# Substitutions in a nanobody designed against UPF0102 protein KDI43_07325

The target is UPF0102 protein KDI43_07325, from a Gammaproteobacteria bacterium, and the binder is a 120-residue nanobody. All structures and outcomes here are computed, and none has been confirmed by experiment.

Target sequence: MIYPREKGDEAEEQALKHLLAQGMRVVERNFYSHRGEIDLVMLDADSLVFVEVRSRNNGSFGSAAESVTWKKQLRVVQAAKHFLQVRTQWANYPCRFDVIAITGKQGEKVDWIKDAFQPIH

Starting nanobody: EVQLVESGGGLVQPGGSLRLSCTTSTSIDIFAIIGWYRQAPGKQRELVASIDDDGITFYADSMKGRFTISRDNARNTVFLEMNNLTTEDTAVYYCNALQLLRGFGVLDYWGQGTQVTVSS

Modelled complex:
Amino acid sequence: MIYPREKGDEAEEQALKHLLAQGMRVVERNFYSHRGEIDLVMLDADSLVFVEVRSRNNGSFGSAAESVTWKKQLRVVQAAKHFLQVRTQWANYPCRFDVIAITGKQGEKVDWIKDAFQPIH
Amino acid sequence: EVQLVESGGGLVQPGGSLRLSCTTSTSIDIFAIIGWYRQAPGKQRELVASIDDDGITFYADSMKGRFTISRDNARNTVFLEMNNLTTEDTAVYYCNALQLLRGFGVLDYWGQGTQVTVSS
Repeated sequence: MIYPREKGDEAEEQALKHLLAQGMRVVERNFYSHRGEIDLVMLDADSLVFVEVRSRNNGSFGSAAESVTWKKQLRVVQAAKHFLQVRTQWANYPCRFDVIAITGKQGEKVDWIKDAFQPIH
Repeated sequence: EVQLVESGGGLVQPGGSLRLSCTTSTSIDIFAIIGWYRQAPGKQRELVASIDDDGITFYADSMKGRFTISRDNARNTVFLEMNNLTTEDTAVYYCNALQLLRGFGVLDYWGQGTQVTVSS
């Protein structure tokens, strides 16, 4: 029995396709922890990239990256720290946090913001 | 079994042009992304260009608009047109194809590579 996919799953697949086309490769998808979750963990050359995927209804002005709340950023950063603790082969890689916004009924517009936010020390 | 076969490499003078071909043993419609990578001696393998199943292309910044990727679905072939070549373009060029398995991951296929040498 095949279950239909939810809208959020389609946005993640479009984001993944976009990042793969840029030469990035998947490290892990949908990493969950007590402190938060990471939609995609990707490898871009020698850097780990933690990716937050966002969906939007239309293509109005403004970036979805700018709508990622401070609270959500903190949760993503905490999940990334946990990821590095439990996936020790990646512990010493340089890291960044990206946001991808998928806009449109079929995810036809992709807006990718590299290094969209930074951890607070 | 999926096989990717590159051809069209060789020796060329600076300023010259080459056309690389990558032919797949299966229909190229099964691949979400097909691309060209290159690796020069002592350097990491790097993306040159890619094309997705909707025909949308991407080029690495370092290619400076000199390269064009295209696909011919009827012939199961992807092309890389390389123009105005310099010695910095000397490398082994690899074809790569990615098949997205809904819900199961990504299958990553590579060709054997074809040598491009730019030398005066």

Numbering runs sequentially along each chain, without an antibody numbering scheme. Residues belong to the binder unless marked as the target's.

The site combines a helix bearing target K17, L20, A21 and Q22 with a strand bearing target R25. In the starting model, D52, D53 and D54 of CDR2 form salt bridges with target K17. I33 of CDR1 joins L98, L100 and V106 of CDR3 around target L20. Target R25 makes hydrogen bonds with Y37 and N96 and a salt bridge with D108.

## L98->V

Computationally, the binder carrying L98->V binds comparably to the starting design, which remains the running best. L98 rests against target L20 and R25, whereas the shorter valine reaches only the leucine. Elsewhere, A32 replaces I33 against target K17, L47 meets target G23, and F104 meets target N30. These adjustments may offset the loss.

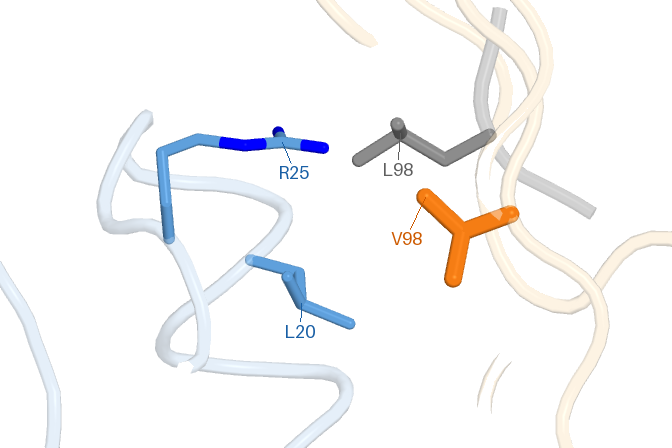
L98->V is shown beside target L20 and R25, with the old side chain gray, the new one orange and target residues blue. These views use one predicted model apiece and draw its polar contacts as dashes; some don't hold up in repeat predictions, and the text doesn't count them.

## L98->T and R102->F

The variant with L98->T and R102->F shows far poorer predicted binding. Threonine puts a short, polar side chain where leucine met target L20 and R25. Phenylalanine removes a positive CDR3 charge near target R5, which might seem helpful, yet the binder has no reliable placement. Neither substitution can be blamed alone.

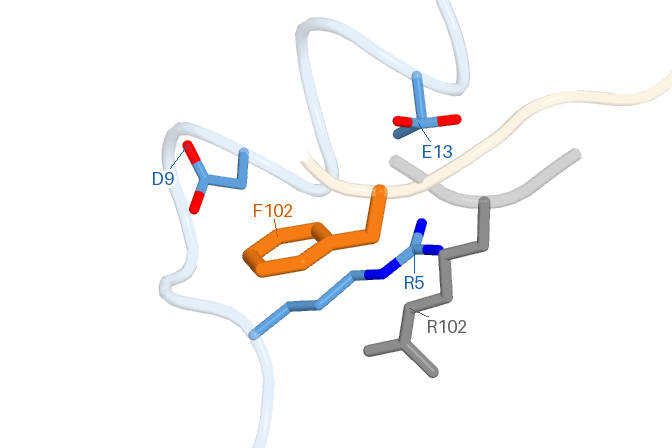
R102->F is shown with target R5, D9 and E13.

## L101->P

If the binder undergoes L101->P, its complex with the target is expected to form less readily. L101 in CDR3 has no consistent target partner, and the variant's position is uncertain, so contacts do not explain the result. Proline restricts the backbone and may distort the loop.

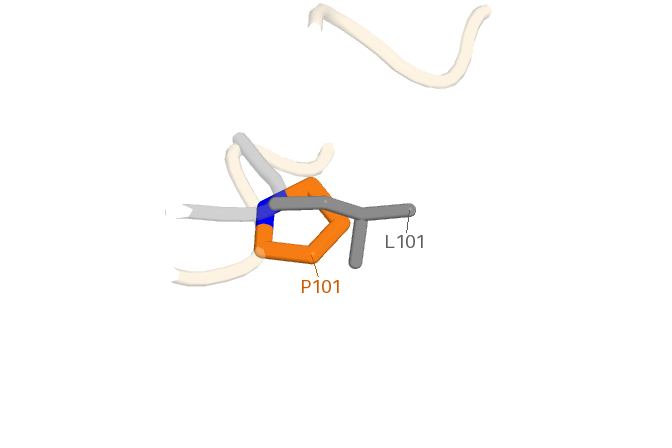
L101->P is shown with no target residue near enough to draw.

## L100->I

The substitution L100->I seems, in the prediction, to help binding. Leucine lies against target L20, while isoleucine contacts both target L20 and K17. Nearby, R102 now rests on target E13. Moving the branch closer to the backbone preserves hydrophobicity and may fit this helix face better. The variant becomes the running best.

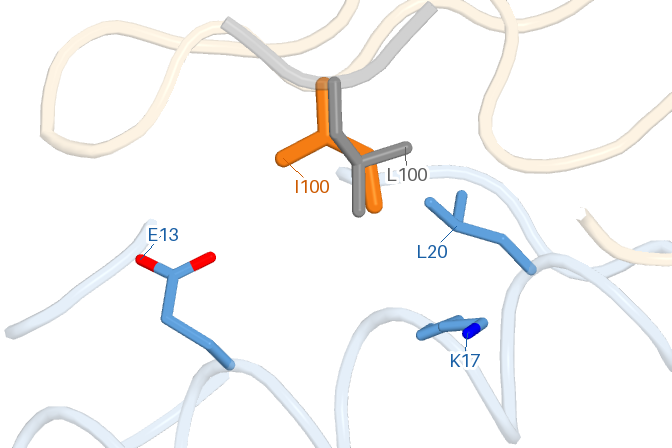
L100->I is shown with target E13, K17 and L20.

## D53->V, F58->L, I100->E and D108->Y

Now, with D53->V, F58->L, I100->E and D108->Y, predicted binding gets much worse. The substitutions remove acidic partners of target K17 and R25, take the F58 ring in CDR2 away from target Q22, and introduce a charge beside target L20. Any of these could contribute, and no dependable complex emerges to distinguish them.

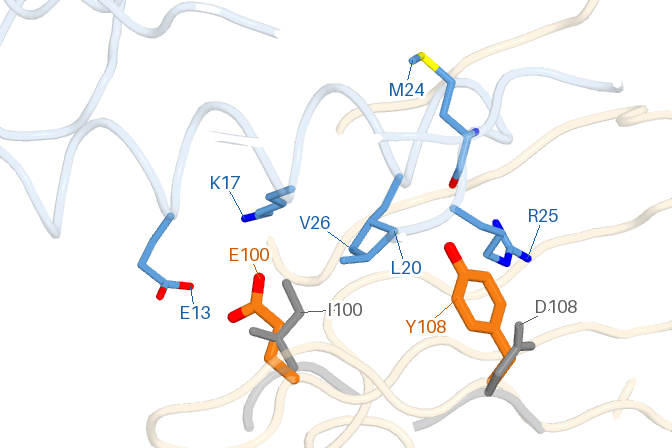
I100->E and D108->Y are overlaid on the earlier design's pose, with target E13, K17, L20, M24, R25 and V26.

## N96->Q and L98->W

Within the binder, the N96->Q and L98->W changes sharply decrease predicted affinity. Both original CDR3 residues contact target R25, N96 through a hydrogen bond and L98 through packing. Both replacements are larger, so crowding is plausible, although the modelled arrangement is too uncertain to show it.

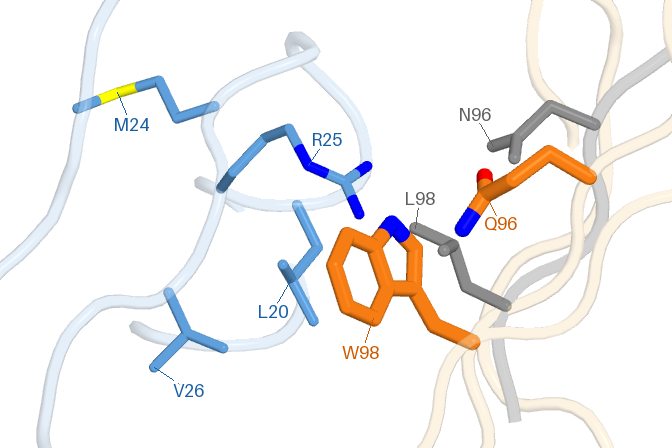
L98->W and N96->Q are shown with target L20, M24, R25 and V26.

## I33->Q, F58->N, L98->I and R102->K

Computationally, the binder carrying I33->Q, F58->N, L98->I and R102->K binds far less favorably than the running best. Glutamine brings polarity to a hydrophobic contact with target K17, L20 and A21. The other substitutions alter the side chains facing target Q22, R25 and E13. The binder cannot be placed reliably, and the individual effects remain unresolved.

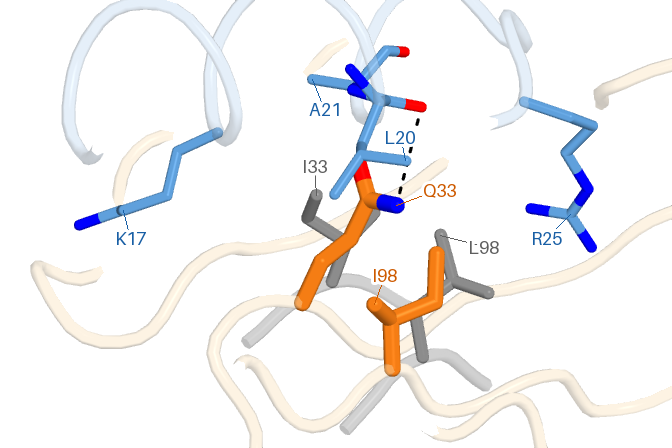
I33->Q and L98->I are shown with target K17, L20, A21 and R25.

## F58->Q and R102->N

The variant with F58->Q and R102->N shows poorer predicted binding. Q58 stays against target Q22 and adds a hydrogen bond to it, but N102 only grazes target E13, where arginine had rested. Losing a long, positive side chain near an acidic stretch of helix may outweigh the new bond, though the two substitutions are not separated.

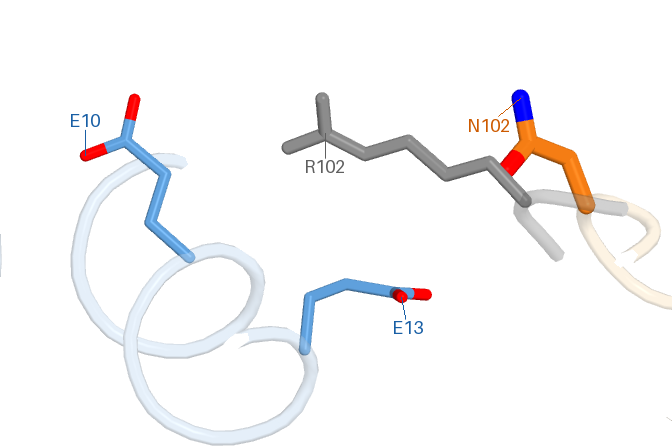
R102->N is shown with target E10 and E13.

## D54->E and D108->L

If the binder undergoes D54->E and D108->L, the complex is expected to form much less readily. E54 keeps the charge that pairs with target K17 but lengthens its reach, while L108 cannot form the salt bridge to target R25. The lost charge is the more obvious suspect, but without a trustworthy structure this remains an inference.

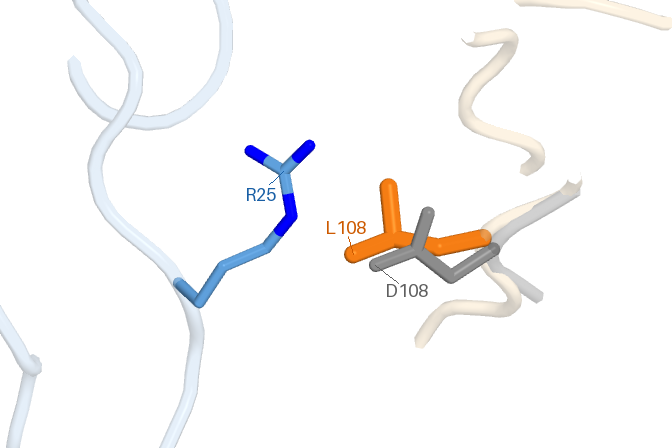
D108->L is overlaid on the earlier design's pose beside target R25.

## I33->L, F58->W, L98->W and D108->S

The combination of I33->L, F58->W, L98->W and D108->S seems to hurt modelled binding severely. It reshapes the CDR1 contact with the helix, adds bulk near target Q22 and L20, and again removes the acid facing target R25. No clear binding arrangement results, perhaps through both crowding and lost charge pairing.

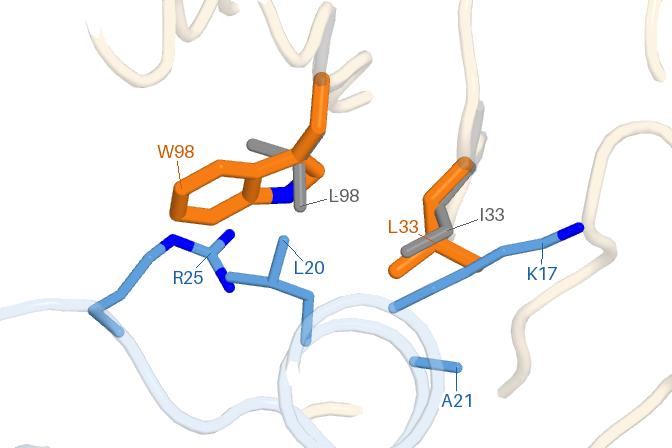
L98->W and I33->L are overlaid on the earlier design's pose, with target K17, L20, A21 and R25.

## Q99->K and F104->R

Now, when it comes to Q99->K and F104->R, predicted binding gets better. Neither original CDR3 residue has a lasting target contact, and K99 gains none. R104, however, makes a backbone hydrogen bond with target R29, and G103 gains one with target E13.

Because these bonds involve backbone, the benefit may come from how the loop sits. Added positive charge near the helix's glutamates could also contribute. Both substitutions join I100 in the running best.

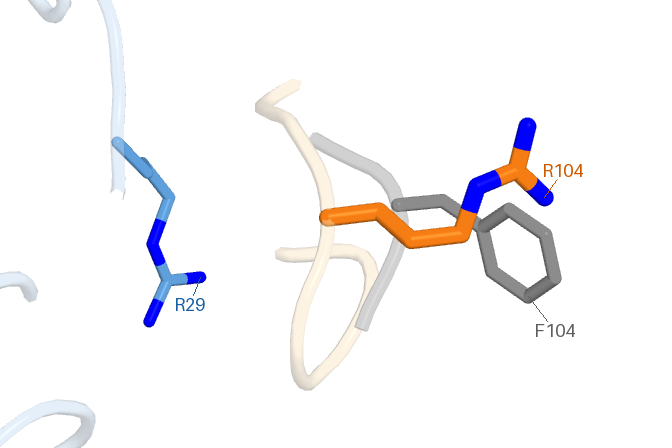
F104->R is shown with target R29.

## D52->T and F58->N

Within the binder, the D52->T and F58->N changes leave predicted affinity about the same. T52 still leans on target K17 but gives up the salt bridge. N58 only brushes target A21 and Q22, replacing the ring's fuller contact with the latter, and R104 loses its bond to target R29. The contacts do not explain why these losses cost so little. The running best is unchanged.

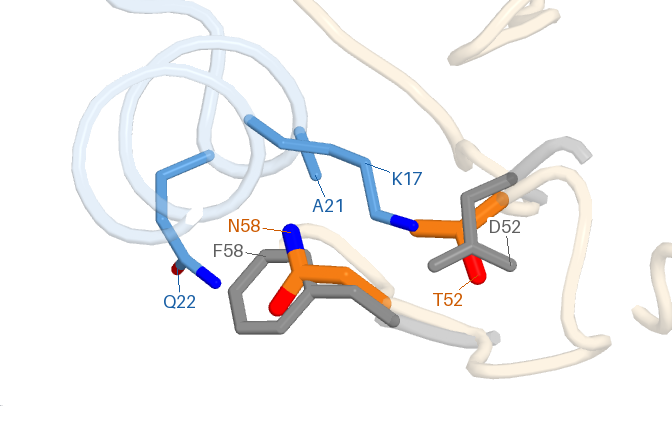
D52->T and F58->N are shown with target K17, A21 and Q22.

## I33->V, D52->T, F58->N and I100->V

Computationally, the binder carrying I33->V, D52->T, F58->N and I100->V binds more favorably than the running best. V33 keeps target A21 but releases target K17. V100 trades packing against target K17 and L20 for glancing contact with target E13, L16, L20 and R29. T52 again touches target K17 without a salt bridge. N58 now hydrogen-bonds to target Q22 and the backbone of target A21, and S50 settles against that alanine.

Since D52->T and F58->N together are neutral, the gain depends on adding one or both valines. Smaller side chains may let CDR2 seat more closely against the helix. All four substitutions are carried forward.

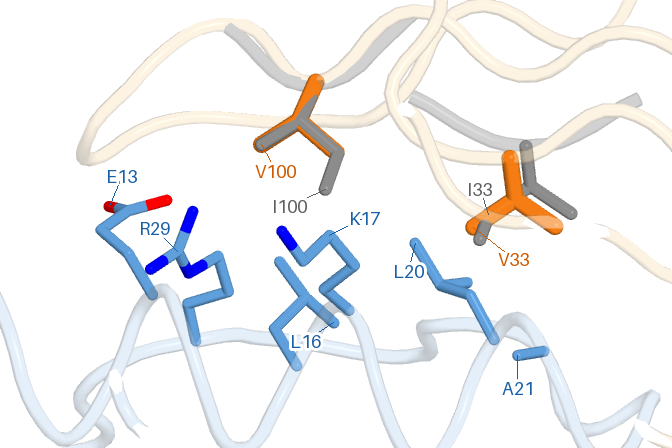
I100->V and I33->V are shown with target E13, L16, K17, L20, A21 and R29.

## V33->Y

The V33->Y variant shows far poorer predicted binding. Valine sits directly against target A21, and with tyrosine the binder no longer has a well-defined position. This lone substitution suggests that there is too little room beside the helix for a large aromatic ring.

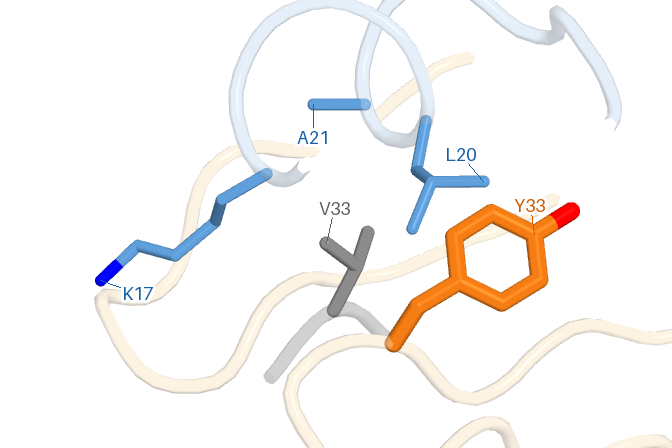
V33->Y is shown with target K17, L20 and A21.

## D54->N, N96->Y, L98->S and V106->S

If the binder undergoes D54->N, N96->Y, L98->S and V106->S, the complex is predicted to form far less readily. N54 loses the salt bridge to target K17, and Y96 lies against target R25 without the former hydrogen bond. The serines scarcely reach target L20. Y37 also loses its bond to target R25, and R102 its packing against target E13. The decline probably reflects several of these losses together.

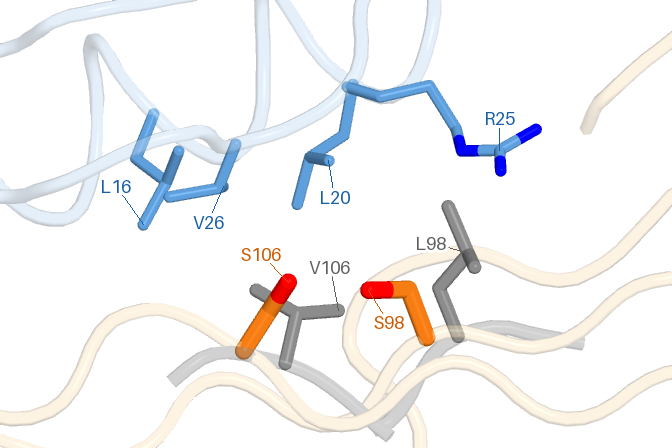
V106->S and L98->S are shown with target L16, L20, R25 and V26.

## The resulting design

The overall best carries I33->V, D52->T, F58->N, Q99->K, L100->V (by way of isoleucine) and F104->R. Its predicted binding is far better than that of the starting design, and its interface is modelled with confidence.

Final sequence: EVQLVESGGGLVQPGGSLRLSCTTSTSIDIFAVIGWYRQAPGKQRELVASITDDGITNYADSMKGRFTISRDNARNTVFLEMNNLTTEDTAVYYCNALKVLRGRGVLDYWGQGTQVTVSS

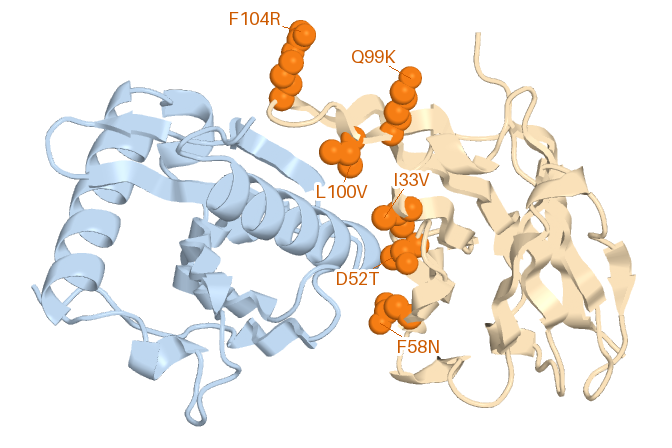
The whole final complex is shown with the target pale blue, the binder pale orange and side chains that differ from the start as orange spheres.

## What this target wants from a binder

The predictions favor modestly sized hydrophobic side chains against the helix: V33 on target A21, and L98 and V106 on target L20. Valine is tolerated at position 98. At position 100, isoleucine improves on leucine, and valine serves in the best combination.

Around this core, they favor complementary polar groups. D53 and D54 pair with target K17, while position 52 need not be acidic. D108, Y37 and N96 engage target R25. S50 and N58 hydrogen-bond to the end of the helix, where L47 rests on target Q22. In CDR3, R102 forms a salt bridge with target E10 and lies against target E13, while G103 and R104 make backbone hydrogen bonds with target E13 and R29, respectively.

The predictions disfavor tyrosine at position 33 and proline at position 101, each tested alone. They also argue against bulky or polar residues at position 98, and against giving up D108 or R102, although that evidence comes only from combined substitutions.